Antibody Fv variants against a bacterial DUF3168 domain-containing protein

A binder at this site has to cover nonpolar side chains that lie among lysines, glutamates and histidines, without leaving polar groups cut off from both water and a partner. The target is a bacterial DUF3168 domain-containing protein, and the site is largely helical. All structures and binding effects described here come from a structure prediction model, and none is a laboratory measurement.

Target sequence: MNPKLAKWETRLHKLVREIDHHLENRYGDVWPLHPSRPKRGAAANPQYDGLFRVTAAFSAGYGSHLGPGYIVQIEIVTLSKVPADIREKIEQEAVDMLRAGLPEAFPGRELSVERDGPVFKIFGDLSID

Starting Fv: VH: QVQLQESGPGLVKPSQTLSLTCSFSGFSISKVFVMVGWIRQPSGKGLEWLAHINYDGETYYNPSLKSRLTISKDTSKNQVSLKITSVTAADTAVYFCAHGRLLMRNFDYWGQGTLVTVSS VL: DIQMTQSTSSLSASVGDRVTITCRASQSIDDDLNWYQQKPGKAVKLLIYYADVLASGVPSRFSGSGSGTDYTLTISSLQQEDFATYFCQQGDSLPFTFGQGTKLEIK

Predicted starting complex, target first:
């Protein structure tokens, strides 16, 4: 893997883990966990435990009007009904945090975050050169 | 413009409680991903991280002093305070407060420091 | 606790010299390495973070490099205002820990 790309992905994953940590602190006991989810802290990677699964992965962007970028998903892992307005509030809070952390994860880069169908995408100046 | 100012007693007697306050301007201590830390430096020695408090109120302490430390914030005054109980001569140092970035795990703006001397 | 070692406690150099200051961690810190400058009577200043990213407002003669356990701060052409003590700090694990410092004296 390109060393510069590896550093960016490491920093992005730290940002995503802090967002997951924040959401778990604020909302993590509001709904019962899906039966398949370990309690918060039980897994090494926080995307695999607790109420929230927050992930980021690169996408080449084929078929997306936003093009290549990092796909960010914010999932509330519960069998309970989550009202749509509450889900949107939680998602917006996570996106606001993502936007606040991007300059530190990708120093000197102009990046944007937008909804891309069911997920959010980080896109813009992701050139390695 | 980000500015930090420490305020402390200057002189504290052994066994007493040392109380420090840091006042901030140019940023909010509740801004997401901000942390505020206290770092000290005994004369002629290195820097020692004591504690920090995150934007969301979570606190972290150096385990070597943990039972003696309390960090707190007053968001309405944009201030952070540190208390150190049962002080000894070993607690004589310059005490710095610092604005930090939780994601980058660093302290990007520091106060000038305030000297605290523990002496009978 | 992760120990940070700056093997050189004091350096003397002349204006215009290239200066290198080293820092070693007792275990890998995954590029969570910061460099600070401390001048007498002045606030401590962040120079470099993430091992090699220049902090805002820091002159380009400063640079950082390294990975794993071994990290380096370089001043490419020393200026009179660079007289200071330089500290590394790891941000990988609490407690955050600092090197002992390297005092740079200008001849």
């Amino acid at each position: 893997m390109n060393p510069k790309l590896a550093k960016w992905e490491t920093r992005l994953h730290k940002l995503v883990r802090e967002i997951d940590h924040h959401l778990e602190n604020r909302y993590g006991d509001v709904w019962p966990l899906h039966p398949s989810r370990p309690k918060r802290g039980a897994a090494a990677n926080p995307q695999y435990d607790g109420l929230f699964r927050v992930t980021a992965a690169f996408s080449a962007g084929y078929g997306s009007h936003l093009g290549p970028g990092y796909i960010v998903q914010i999932e509330i892992v519960t069998l309970s009904k989550v009202p749509a307005d509450i889900r949107e509030k939680i998602e917006q809070e996570a996106v606001d945090m993502l936007r606040a952390g991007l300059p530190e994860a990708f120093p000197g880069r102009e990046l944007s975050v937008e909804r891309d169908g069911p997920v959010f995408k980080i896109f813009g100046d992701l050139s390695i050169d | 413009q980000v500015q930090l100012q420490e305020s402390g007693p200057g002189l504290v007697k052994p066994s007493q409680t040392l109380s420090l306050t840091c006042s901030f301007s140019g940023f909010s201590i509740s801004k997401v991903f901000v942390m505020v830390g206290w770092i000290r430096q005994p004369s002629g020695k290195g820097l020692e991280w004591l504690a920090h408090i995150n934007y969301d109120g979570e606190t972290y302490y150096n385990p070597s002093l943990k039972s003696r430390l309390t960090i707190s914030k007053d968001t309405s005054k944009n201030q952070v305070s540190l208390k150190i109980t049962s002080v000894t001569a070993a607690d004589t140092a310059v005490y710095f407060c610092a604005h930090g970035r939780l994601l980058m795990r660093n302290f990007d703006y520091w106060g000038q420091g305030t000297l605290v001397t523990v002496s009978s | 606790d992760i120990q940070m070692t700056q093997s050189t406690s004091s350096l003397s150099a002349s204006v215009g010299d290239r200066v290198t200051i080293t820092c070693r961690a007792s275990q890998s810190i995954d590029d969570d390495l910061n460099w600070y400058q401390q001048k007498p009577g002045k606030a401590v200043k962040l120079l470099i973070y993430y091992a090699d990213v220049l902090a805002s407002g820091v002159p380009s003669r400063f640079s950082g490099s390294g990975s794993g356990t071994d990290y380096t701060l370089t001043i490419s052409s020393l200026q009179q205002e660079d007289f200071a003590t330089y500290f590394c700090q790891q941000g990988d694990s609490l407690p955050f820990t600092f090197g002992q410092g390297t005092k740079l004296e200008i001849k």

Numbering runs sequentially along each chain, not by an antibody scheme. In the starting design, heavy-chain CDR-H1 and CDR-H3 cover target Leu15, Glu18, Met97 and Glu104, while CDR-H2 reaches target His21, His22 and Asn25. The light chain meets target Lys7, Arg11, Lys14 and Pro107. Each candidate is made from the current lead and compared with it.

1. Heavy-chain L103T, in CDR-H3, comes out behind the starting design in the prediction. Leucine packs against target Leu15 and Glu18, whereas the threonine candidate cannot be placed reliably. A shorter, more polar side chain probably covers this patch less well, and leucine stays.

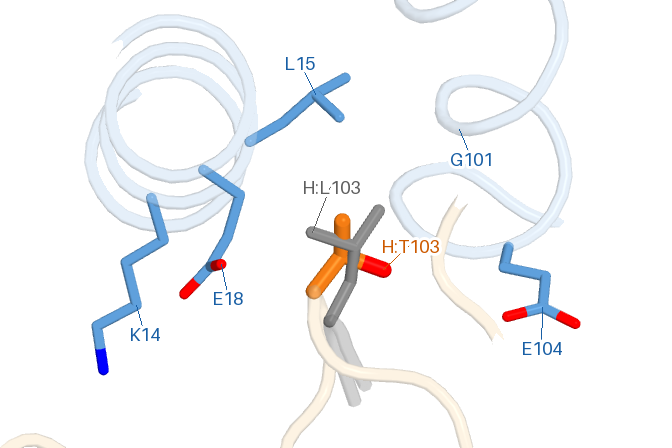
Heavy-chain L103T near target Leu15, Glu18 and Glu104, with the old side chain in gray, the new one in orange and target residues in blue. Each close-up shows one of several predicted models, with close polar atoms joined by dashes; the discussion ignores those that don't recur across predictions.

2. With heavy-chain M104S, in CDR-H3, predicted affinity increases sharply. Methionine only rests against target Glu104; serine keeps that contact and hydrogen-bonds to it through both side chain and backbone. Heavy-chain Leu103 gains packing and a backbone hydrogen bond with the same glutamate, and light-chain Tyr49 now meets target Pro107. A small hydroxyl-bearing residue seems to let the loop settle around the carboxylate. This candidate becomes the current lead.

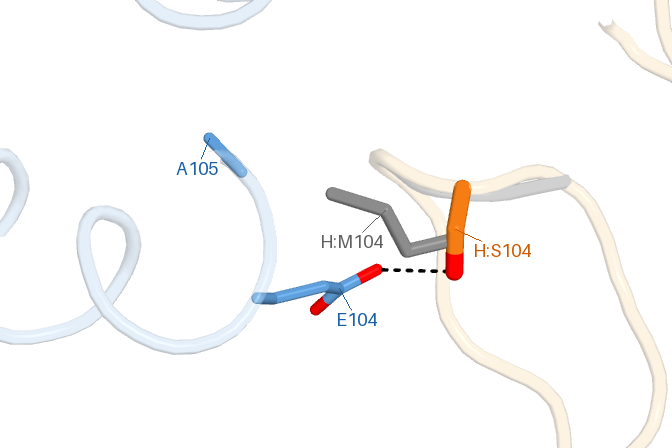
Heavy-chain M104S beside target Glu104 and Ala105.

3. Heavy-chain F33K, in CDR-H1, is expected to hurt binding badly. The phenyl ring covers target Leu15, Met97, Ala100 and Gly101, and with lysine no dependable binding arrangement emerges. The likely cost is trading a broad nonpolar face for a charge that this patch cannot satisfy. Phenylalanine is kept.

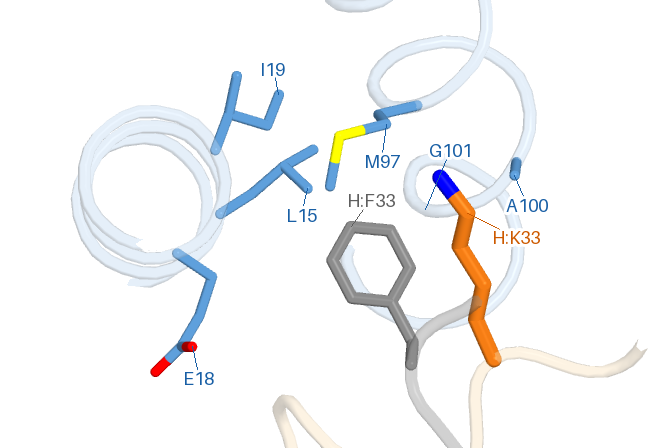
Heavy-chain F33K, laid onto the earlier design's pose, with target Leu15, Met97, Ala100 and Gly101.

4. Heavy-chain Y55I, in CDR-H2, leaves predicted affinity about level. Tyrosine packs against target His22 and hydrogen-bonds to it, while isoleucine only grazes it. Other contacts may compensate: heavy-chain Asp56 picks up a hydrogen bond to target His22 and packing with Asn25, and heavy-chain Phe33 reaches target Glu18. The edit is not carried forward.

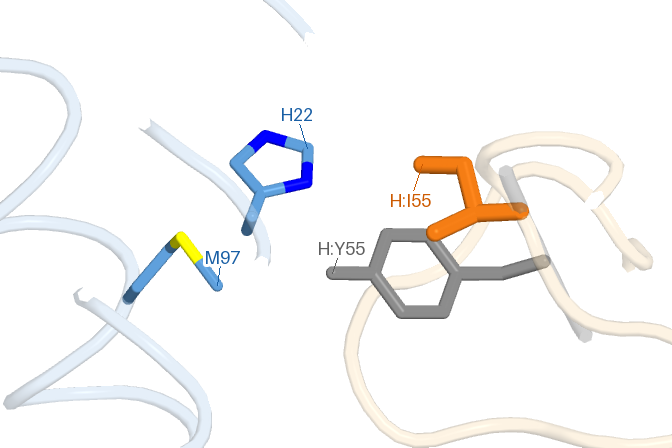
Heavy-chain Y55I with target His22 and Met97.

5. Under heavy-chain L103Y, the modelled interface deteriorates severely. In the current lead, this leucine sits among target Leu15, Glu18, Gly101 and Glu104, with its backbone hydrogen-bonded to the last. The tyrosine candidate's placement is too uncertain to assign contacts, but a long, rigid ring plausibly fits this space poorly. Leucine remains.

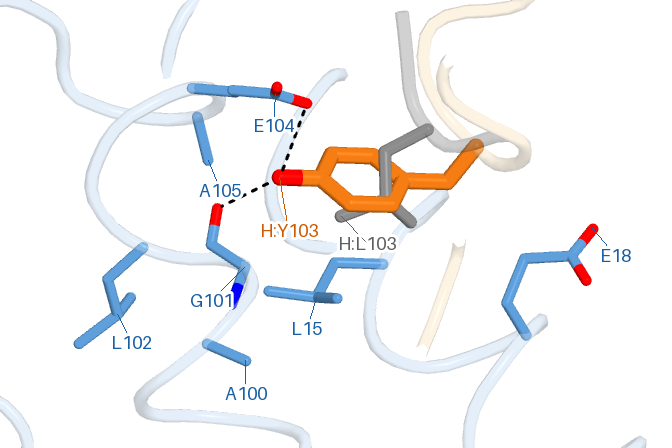
Heavy-chain L103Y among target Leu15, Glu18, Gly101 and Glu104.

6. Light-chain D52N, in CDR-L2, makes little difference to the prediction. Aspartate forms a salt bridge with target Lys7, and asparagine has no lasting target contact. The pair appears dispensable, perhaps because light-chain Asp31 also engages that lysine. The current lead stands.

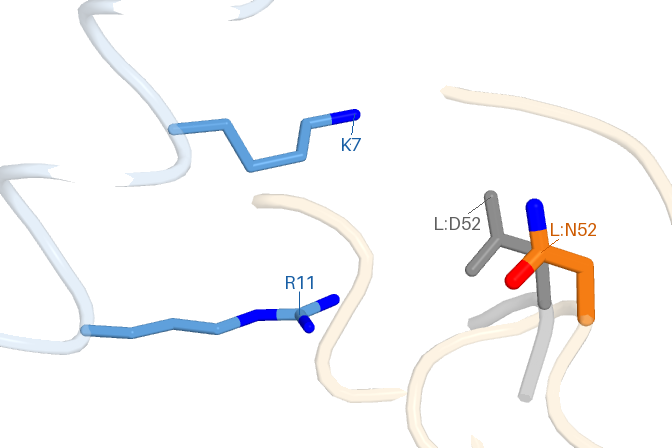
Light-chain D52N near target Lys7 and Arg11.

7. Heavy-chain L102N, in CDR-H3, comes out roughly even in the prediction. Packing against target Glu18 gives way to a hydrogen bond with it. Heavy-chain Tyr55 also switches its hydrogen bond from target His22 to Glu18, heavy-chain Phe33 touches that glutamate, and heavy-chain Asp56 brings a like charge close to it. These gains and costs may cancel, and the edit is set aside.

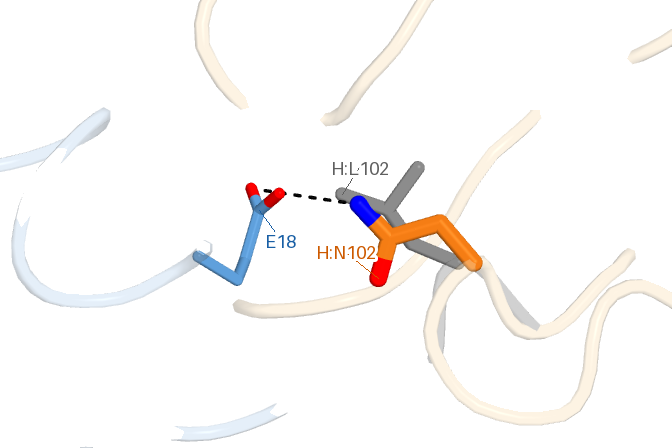
Heavy-chain L102N next to target Glu18.

8. With light-chain V53T, in CDR-L2, predicted affinity is essentially unchanged. Both side chains lie against target Pro107. Threonine has nearly the shape of valine, which seems sufficient for this contact despite the added hydroxyl. The current lead keeps valine.

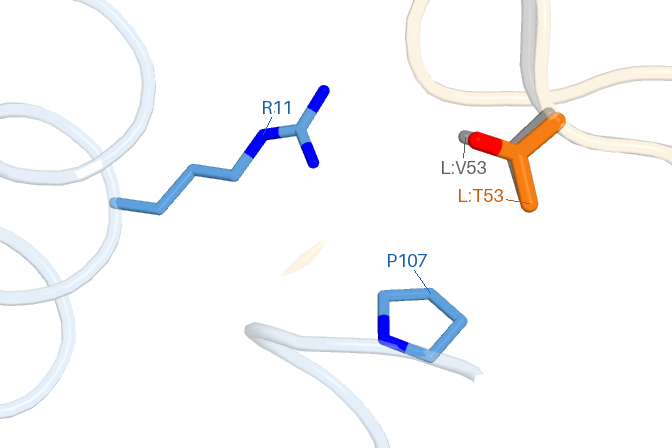
Light-chain V53T with target Arg11 and Pro107.

9. Light-chain D31Q, in CDR-L1, is expected neither to help nor to hurt appreciably. The salt bridge to target Lys7 becomes a hydrogen bond, and packing against the lysine persists. A neutral polar partner apparently serves about as well as a charged one. Aspartate is retained.

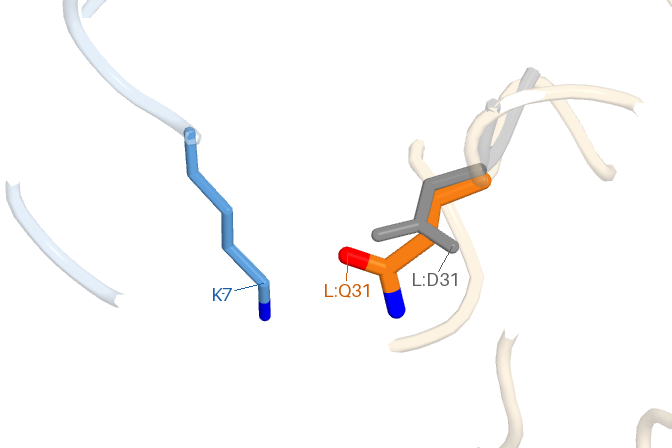
Light-chain D31Q beside target Lys7.

10. Heavy-chain S104P falls far behind in the prediction. Serine holds target Glu104 through backbone and side-chain hydrogen bonds, while the proline candidate has no trustworthy docked arrangement. Proline lacks both an amide hydrogen and a hydroxyl, and it restricts the backbone, so it probably disrupts the loop's grip on the glutamate. Serine stays.

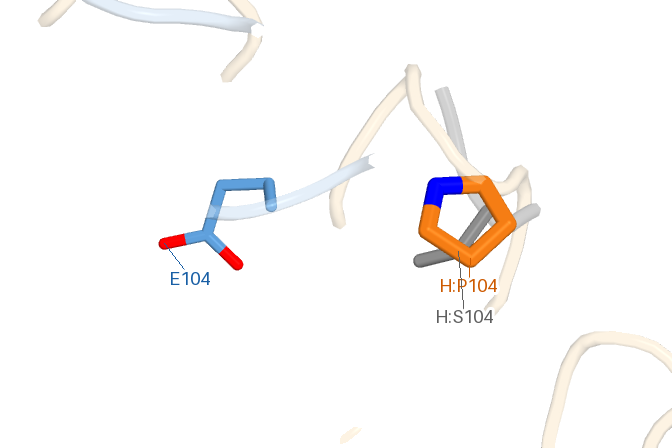
Heavy-chain S104P next to target Glu104.

11. With heavy-chain D56E, in CDR-H2, the modelled interface improves. Aspartate hydrogen-bonds to target Asn25; the longer glutamate bonds to target His22 instead and packs against both. Heavy-chain Tyr55 moves its hydrogen bond from target His22 to Glu18, which heavy-chain Phe33 now touches too. The extra reach seems to outweigh the repulsion expected from nearby target Glu18. The edit joins M104S in the current lead.

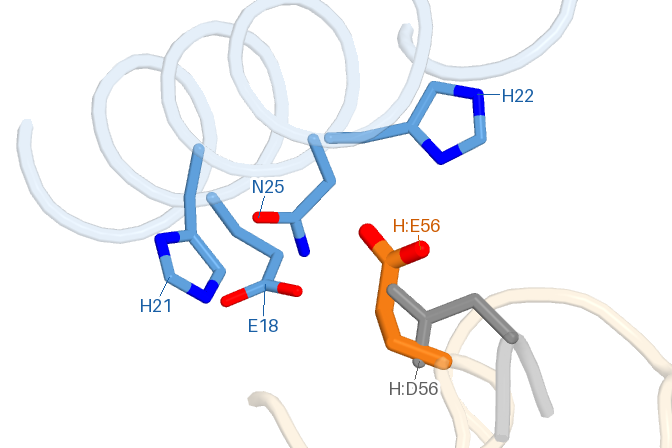
Heavy-chain D56E with target Glu18, His21, His22 and Asn25.

12. Heavy-chain R105S, in CDR-H3, brings a large increase in predicted affinity. Arginine makes no consistent target contact, whereas serine hydrogen-bonds to target Lys14. Removing a bulky positive side chain may also make it easier for that lysine to approach the loop. This candidate takes over as the current lead.

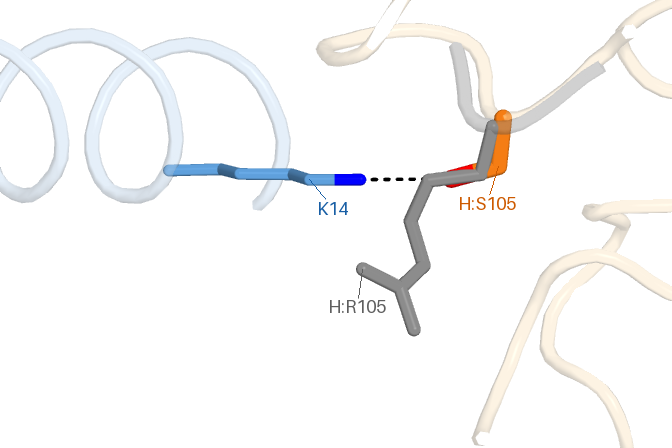
Heavy-chain R105S beside target Lys14.

13. With heavy-chain L103H, predicted affinity decreases steeply. Leucine now packs against target Leu15, Gly101 and Glu104, and its backbone bonds to target Lys14 and Glu104. Histidine touches target Leu15 and Glu18 and hydrogen-bonds to Glu104, but loses the backbone bonds and the Gly101 contact. CDR-H2 contacts shift as well, with heavy-chain Tyr55 leaving target Glu18 and Met97 for His22. The polar ring appears to unseat the loop, and the edit is dropped.

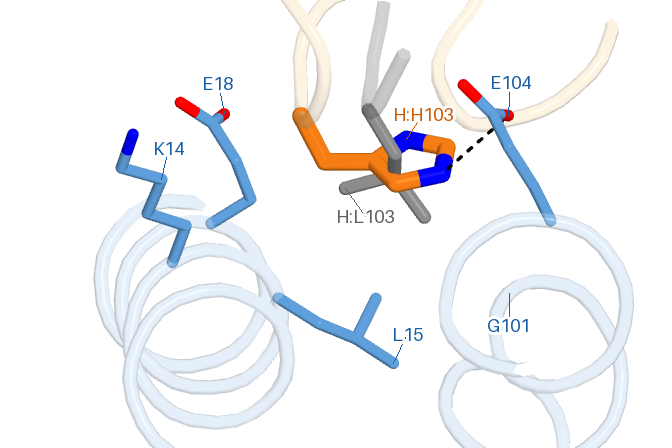
Heavy-chain L103H among target Lys14, Leu15, Glu18, Gly101 and Glu104.

14. Heavy-chain L103F comes out far behind in the prediction. Phenylalanine preserves the backbone hydrogen bonds to target Lys14 and Glu104 and packs against target Lys14, Leu15, Glu18 and Glu104, though no longer Gly101. The contacts alone do not explain so large a drop; a flat ring may simply fit worse than a branched aliphatic side chain. Leucine is kept.

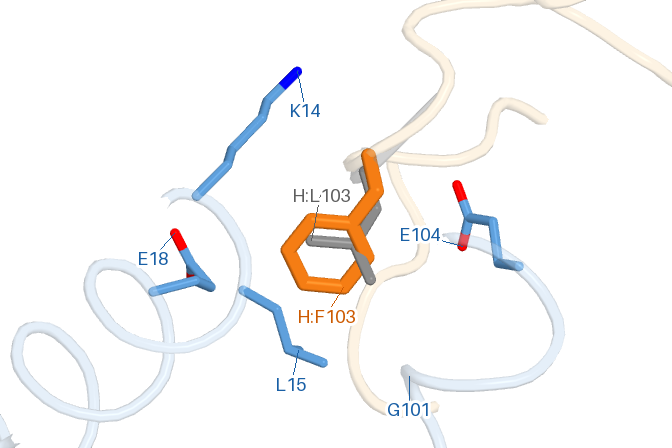
Heavy-chain L103F among target Lys14, Leu15, Glu18, Gly101 and Glu104.

The best design overall is candidate 12, carrying heavy-chain M104S, D56E and R105S. It comes out far ahead of the start in the prediction, and its interface is modelled with confidence.

Final Fv: VH: QVQLQESGPGLVKPSQTLSLTCSFSGFSISKVFVMVGWIRQPSGKGLEWLAHINYEGETYYNPSLKSRLTISKDTSKNQVSLKITSVTAADTAVYFCAHGRLLSSNFDYWGQGTLVTVSS VL: DIQMTQSTSSLSASVGDRVTITCRASQSIDDDLNWYQQKPGKAVKLLIYYADVLASGVPSRFSGSGSGTDYTLTISSLQQEDFATYFCQQGDSLPFTFGQGTKLEIK

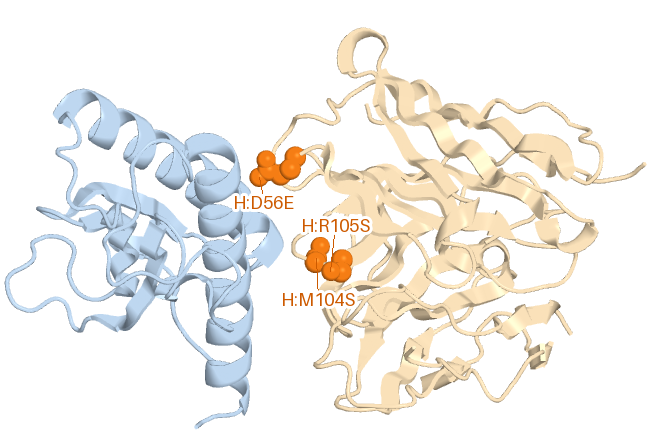
The whole final complex, with the target in pale blue, the binder in pale orange and side chains that differ from the start as orange spheres.

The predictions favor a nonpolar center formed by heavy-chain Phe33 and Leu103, which together cover target Leu15, Met97, Ala100 and Gly101. Beside it, they favor small polar residues, heavy-chain Ser104 and Ser105, in a CDR-H3 that hydrogen-bonds to target Glu104 and Lys14 through backbone and side chains. At heavy-chain position 56, glutamate is preferred to aspartate, apparently for its reach toward target His22. Heavy-chain positions 55 and 102 and light-chain positions 31, 52 and 53 each tolerate the one substitution tried, without predicted gain. The changes to avoid, as modelled, all lie in the heavy chain: lysine at 33, threonine or an aromatic ring at 103, proline or methionine at 104, and arginine at 105.